Researcher: The target is a contact-dependent growth inhibition system immunity protein from Nocardioides.

Target sequence: MLEDRYPALWHFLGAYLHQDWRDQYSSPQEALLDLLDGDPEEAPALIDEIDDLTTSASTEELDDLIVELGSFYRPSRDGRDAREWLNELRGLTANAIRASSRGEGRERN

Starting minibinder: SAEEKKLRFDLRKPLYKLLRMIREAPSEEGNRYAEQIMALLADPDMDIEAGREVLERAQAWIRSQ

Co-folded model of the target and the binder:
Amino acid sequence: MLEDRYPALWHFLGAYLHQDWRDQYSSPQEALLDLLDGDPEEAPALIDEIDDLTTSASTEELDDLIVELGSFYRPSRDGRDAREWLNELRGLTANAIRASSRGEGRERN
Amino acid sequence: SAEEKKLRFDLRKPLYKLLRMIREAPSEEGNRYAEQIMALLADPDMDIEAGREVLERAQAWIRSQ
């Protein structure tokens, strides 16, 4: 059900922030950048889904929804507000899109 | 073991990607692969050999489309 509404978040949270993710990544941001490097086409969907999720739920609900989508990282356990955390991921994703747009010019070399 | 945990972790990424690809162009055979992938992803102690086999077969099937 949730994965039908939030498939890109489900992909990121379920595969990259899975059990023992700290053995693979130093931070959730590193994990996100790894996904975006391998699957840049996920970026627009992630932005849209974060926007939908954050407008549809309270901060407390967001903390639980992140875990329900498959994450073993819970922002509140790390002292982070879930809404701020999701918006941080959104910002990183938007930056990756802008870098890719500049990379299109770089690809012409 | 630590090796096996890493192998399972690394298998989850392409399995999720395949599932998304299959669901974007639904078909009867694709749905059968999606069912197998979902069963693998639901198992915290995923059989690594089974996961590799499904990954290989589903990727080959997609390439044949």

Modeller: Every structure and binding effect here is a computed estimate, not a measurement.

Researcher: Does the binder swap R12N favour binding or disfavour it?

Modeller: It strongly disfavours predicted binding. Arg12, in binder helix 1, rests against the target's Ala15 and His18 and hydrogen-bonds to His18 and the Gly14 backbone. Asparagine is probably too short to do the same, and the variant finds no reliable placement.

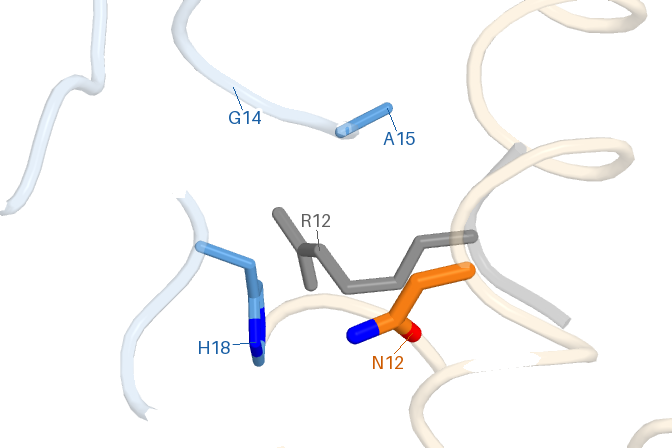
R12N near target Gly14, Ala15 and His18, with the old side chain gray, the new one orange and target residues blue. Here and below, any dashes link polar atoms that lie close in one sampled model; a bond that most other predictions lack is treated as absent in the text.

Researcher: Should M38L and R52Q go into affinity maturation?

Modeller: Yes, they boost predicted binding, and this variant becomes the incumbent, the design that later swaps build on. Met38 in binder helix 2 only grazes target Glu3, and neither Leu38 nor Gln52, in helix 3, holds a lasting contact. The contacts don't explain the gain.

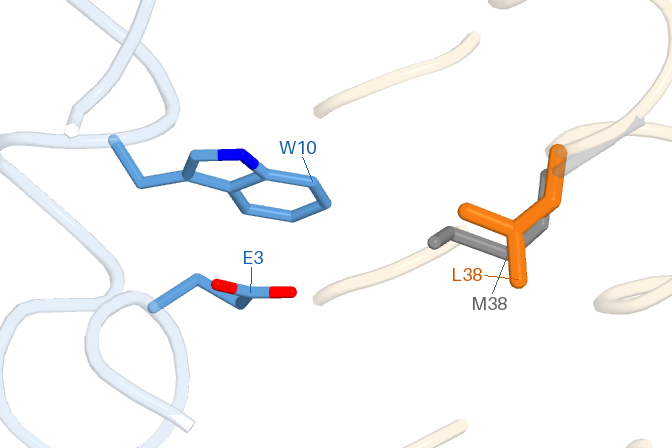
M38L near target Glu3 and Trp10.

Researcher: With K6Y and R20M, would the binder hold on more firmly?

Modeller: No, far less firmly in the prediction, with no dependable pose. In the incumbent, Lys6 hydrogen-bonds to target Gln24, while Arg20 lies against target Pro7, Ala8 and His11 and forms a salt bridge with Glu42. Methionine cannot supply that charge, but either swap could be responsible.

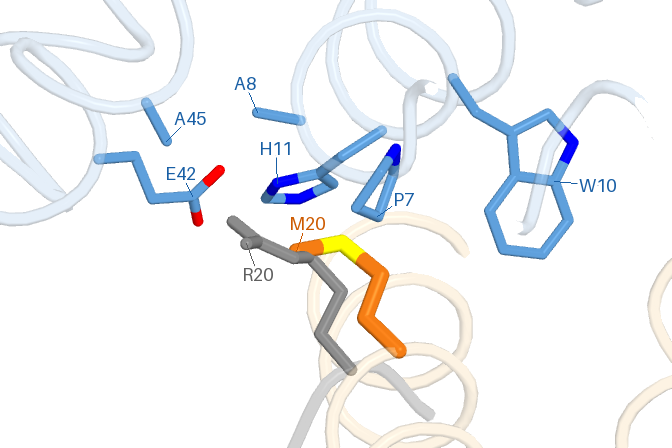
R20M near target Pro7, Ala8, His11 and Glu42.

Researcher: Would K5R, R12S, R20K and R23M hurt the binder's grip?

Modeller: Yes, the modelled grip weakens greatly and the placement becomes uncertain. Positions 5 and 20 keep the charges that pair with target Asp20 and Glu42, and binder Arg23 has only glancing contacts to lose. Serine probably cannot reach target His18 as Arg12 does, though this step isolates no cause.

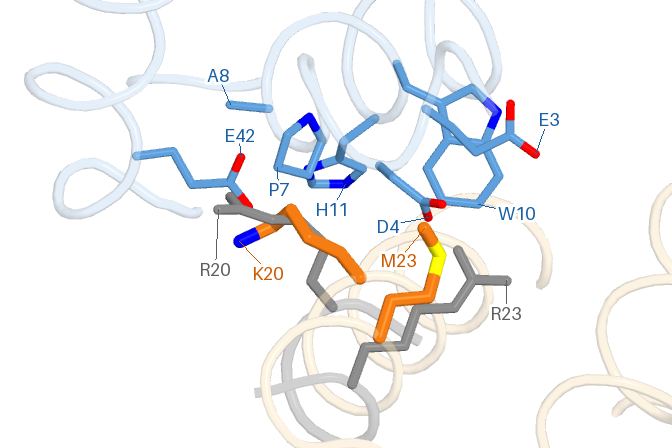
R20K and R23M near target Glu3, Asp4, Trp10 and Glu42.

Researcher: Does R23Q alone strengthen or weaken the complex?

Modeller: It weakens the predicted complex. Binder Arg23 brushes target Glu3, Asp4 and Trp10, whereas glutamine only skims Pro7. A positive charge near those acids may help even without close contact.

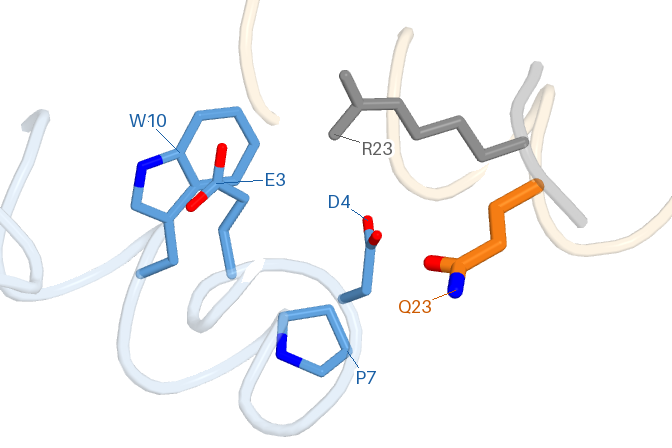
R23Q near target Glu3, Asp4, Pro7 and Trp10.

Researcher: Do L19Y, E24R, L41I and Q59R weaken or strengthen the association?

Modeller: They strengthen the computed association, and all four join the incumbent. Binder Tyr19 sits against target Trp10 as leucine did, and Ile41 now meets that ring from helix 2. The binder's Arg24 and Arg59 make no persistent contact here, and its Arg12 loses the bond to target Gly14. Better burial of Trp10 is plausible, but no single swap can take the credit.

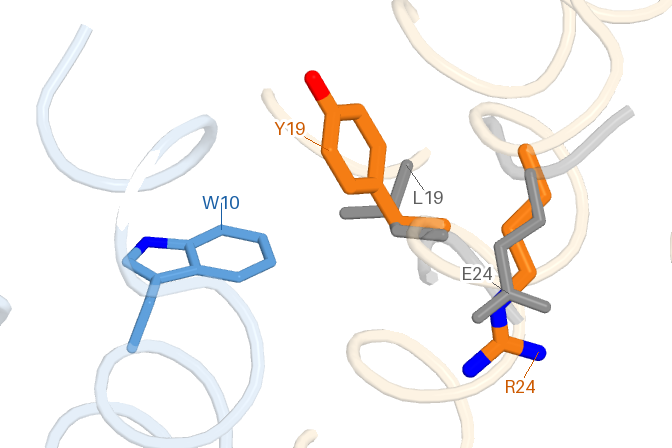
L19Y and E24R with target Trp10.

Researcher: Do Y16L and K17Q favour binding or disfavour it?

Modeller: They heavily disfavour modelled binding, leaving no trustworthy pose. Binder Tyr16 covers target Trp10, His11, Gly14 and Ala15, while Lys17 pairs with target Asp39 and Glu41. The pair removes both a broad ring and a complementary charge, and either loss may matter.

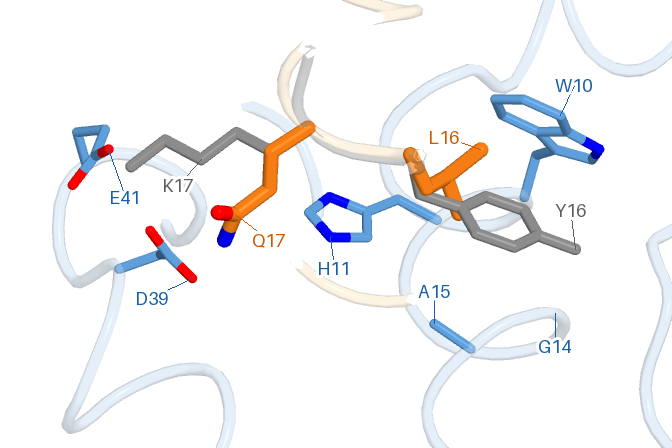
Y16L and K17Q laid onto the incumbent's pose, near target Trp10, His11, Asp39 and Glu41.

Researcher: Should P14A go into affinity maturation?

Modeller: Yes, it is predicted to boost binding and is carried forward. Neither residue engages the target, but replacing proline probably makes helix 1 more regular. Binder Lys5 gains packing against target Asp20 and a salt bridge with Asp23, and Lys13 meets target Ala15, although Arg20 leaves target Ala8.

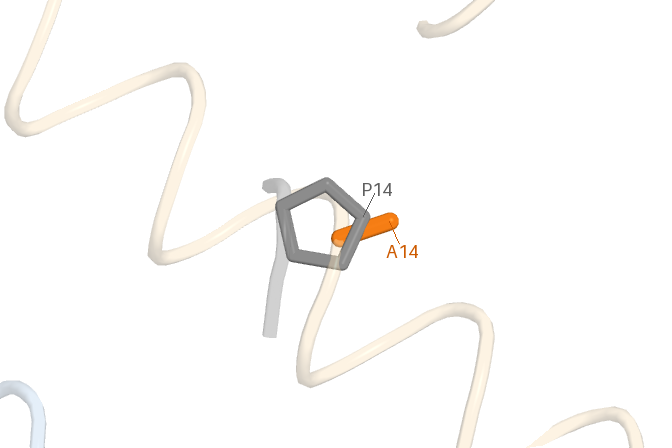
P14A, with no target residue close enough to draw.

Researcher: With K13R, would the binder hold on more firmly?

Modeller: No, the expected hold is about the same, so lysine stays. Both side chains lie against target Ala15 and Tyr16, hydrogen-bond to Tyr25 and pair with Asp34. Either long, positive residue seems to serve.

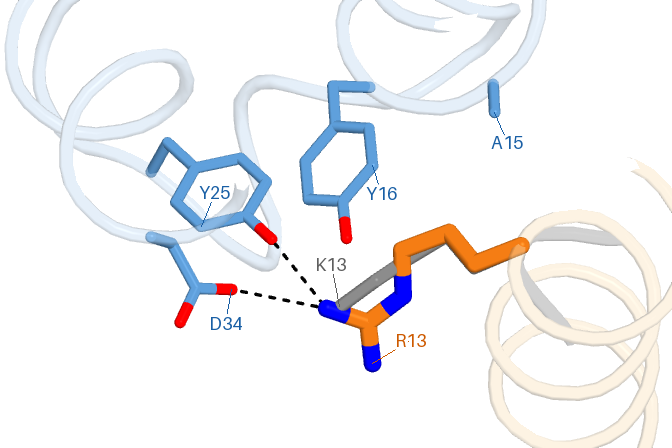
K13R near target Ala15, Tyr16, Tyr25 and Asp34.

Researcher: Would I41N hurt the binder's grip?

Modeller: Yes, predicted binding falls sharply. Binder Ile41 leans on target Trp10, while asparagine leaves it and merely grazes His18. A polar amide probably makes a poor cover for that ring, and added packing between binder Arg20 and target Glu42 doesn't compensate.

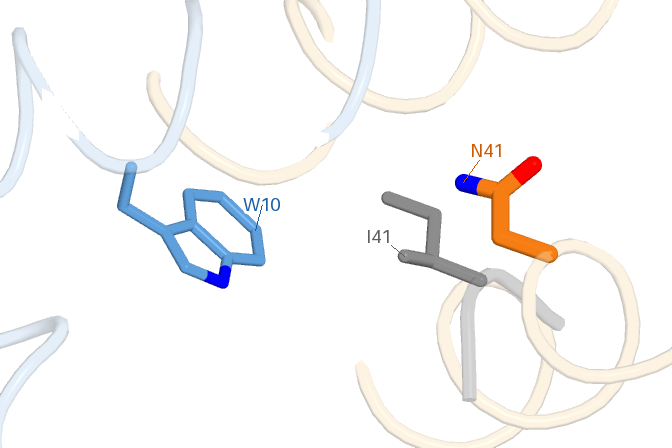
I41N with target Trp10.

Researcher: Do Y19W and L38F strengthen or weaken the complex?

Modeller: They weaken the modelled complex. In the incumbent, Tyr19 and now Leu38 both touch target Trp10. The larger rings keep that contact and reach Glu3, and binder Arg23 gains a salt bridge with target Asp4. These added contacts don't explain the decline, though crowding is possible.

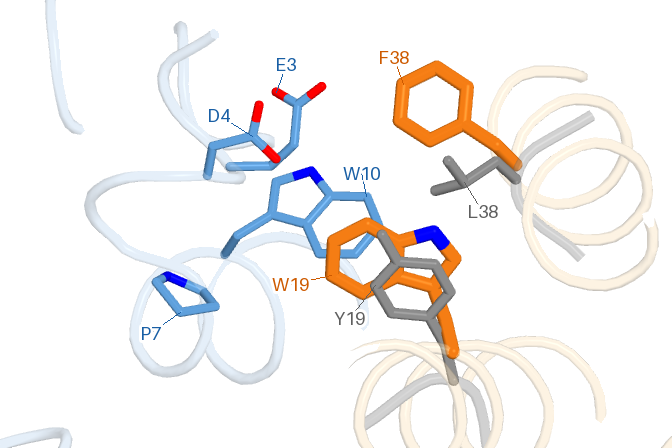
Y19W and L38F near target Glu3, Asp4, Pro7 and Trp10.

Researcher: Do F9N, R12Y, K13G and R24Y weaken or strengthen the association?

Modeller: They greatly weaken the predicted association, and no convincing pose emerges. Binder Phe9 nestles among target Tyr16, Trp21, Gln24 and Tyr25. The binder's Arg12, Lys13 and, by now, Arg24 engage target His18, Asp34 and Glu42, respectively. With that ring and three charges removed together, the blame cannot be divided.

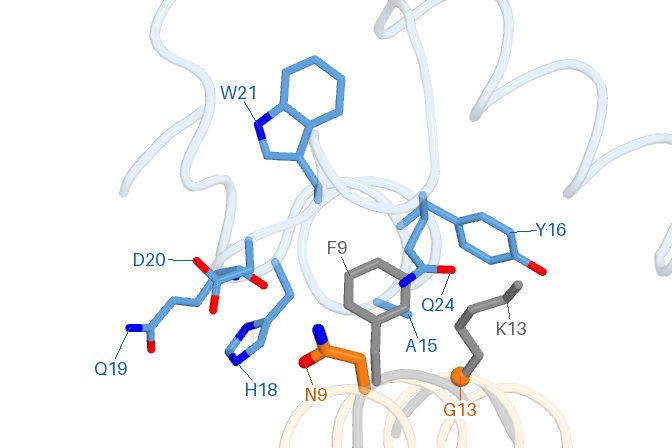
F9N and K13G laid onto the incumbent's pose, near target Ala15, Tyr16, Trp21 and Gln24.

Researcher: Does K6Y alone favour binding or disfavour it?

Modeller: It strongly disfavours computed binding. Binder Lys6 now only brushes target Gln24, and tyrosine holds no contact. Yet the binder's Lys5, Phe9 and Arg12 lose interactions with target Asp20, Tyr16 and His18, respectively, suggesting that the helix shifts. The earlier drop with K6Y and R20M therefore need not come from R20M.

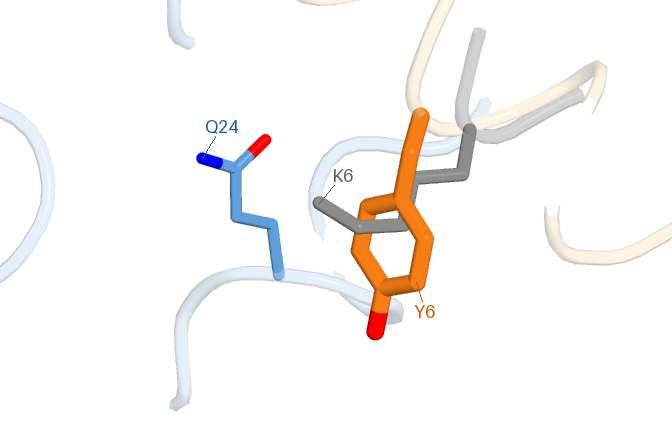
K6Y with target Gln24.

Researcher: Should L38M, I41L, E53R and I62M go into affinity maturation?

Modeller: They are optional; predicted binding seems unaffected, and the incumbent stays. Binder Met38 and Leu41 still cover target Trp10, while positions 53 and 62 in helix 3 stay out of the interface. Similar nonpolar side chains appear acceptable around that ring.

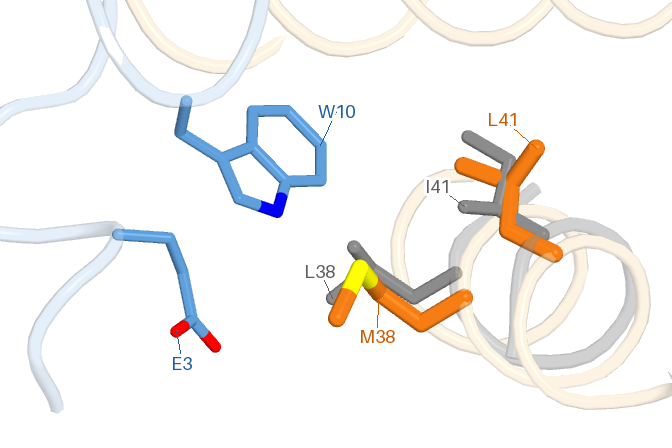
L38M and I41L near target Glu3 and Trp10.

Researcher: With F9L and Y19R, would the binder hold on more firmly?

Modeller: No, it is expected to hold less firmly. Binder Leu9 touches target His18 and Gln24 but lacks phenylalanine's contacts with Tyr16, Trp21 and Tyr25. Binder Arg19 stays against target Trp10 and adds a salt bridge with Glu3. Lost aromatic packing is a likely cause, though the swaps aren't separated.

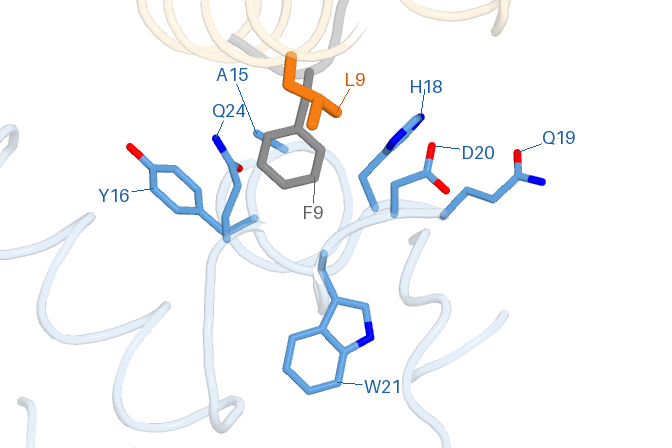
F9L near target Tyr16, His18, Trp21 and Gln24.

Researcher: Would R12K and R24L hurt the binder's grip?

Modeller: Yes, the predicted grip is far weaker. Position 12 loses its hydrogen bond to target His18, position 24 loses its salt bridge with target Glu42, and binder Phe9 slips off target Tyr16 and Trp21. Lysine's charge may not replace arginine's flat, hydrogen-bonding tip, but R24L could also contribute.

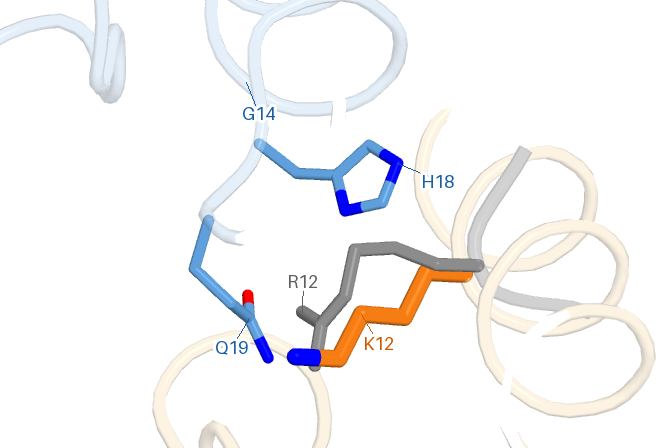
R12K near target Gly14, His18 and Gln19.

Researcher: Do F9M, R20E, R24A and L38Q strengthen or weaken the complex?

Modeller: They severely weaken the computed complex. Binder Met9 misses the target's aromatic cluster, and Gln38 trades target Trp10 for a hydrogen bond to Glu3. Both salt bridges to target Glu42 vanish, and binder Glu20, despite bonding to target His11, puts a negative charge beside that acid. Repulsion and poorer packing probably combine.

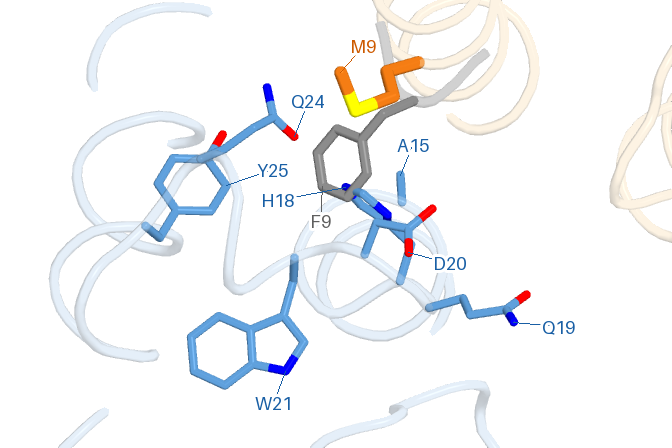
F9M near target His18, Trp21, Gln24 and Tyr25.

Researcher: Which design comes out best overall?

Modeller: The incumbent, carrying P14A, L19Y, E24R, M38L, L41I, R52Q and Q59R. It is predicted to bind far better than the start, with a confidently modelled interface.

Final sequence: SAEEKKLRFDLRKALYKLYRMIRRAPSEEGNRYAEQILALIADPDMDIEAGQEVLERARAWIRSQ

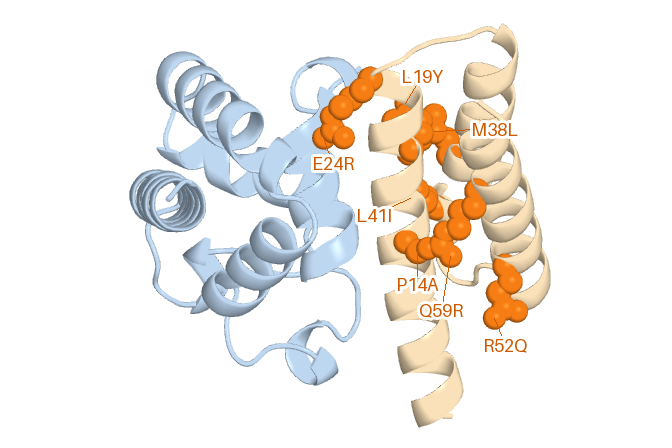
The final complex, with the target pale blue, the binder pale orange and side chains that differ from the start as orange spheres.

Researcher: What does this target want from a binder?

Modeller: The predictions favour an interface carried by helix 1, with alanine rather than proline at 14. Aromatic residues suit binder positions 9 and 16: phenylalanine against target Tyr16, Trp21 and Tyr25, and tyrosine across target Trp10, His11, Gly14 and Ala15. Target Trp10 is further enclosed by binder Tyr19 and medium-sized nonpolar residues at 38 and 41.

Around that core, they favour binder Arg12 against target His18, and positive side chains facing the target's acids: position 5 for Asp20 and Asp23, 13 for Asp34, 17 for Asp39, and 20 and 24 for Glu42.

Single swaps argue against tyrosine at 6, asparagine at 12 or 41, and glutamine at 23. Less directly, combined swaps argue against losing the rings at 9 and 16, enlarging 19 and 38 together, or placing an acid at 20.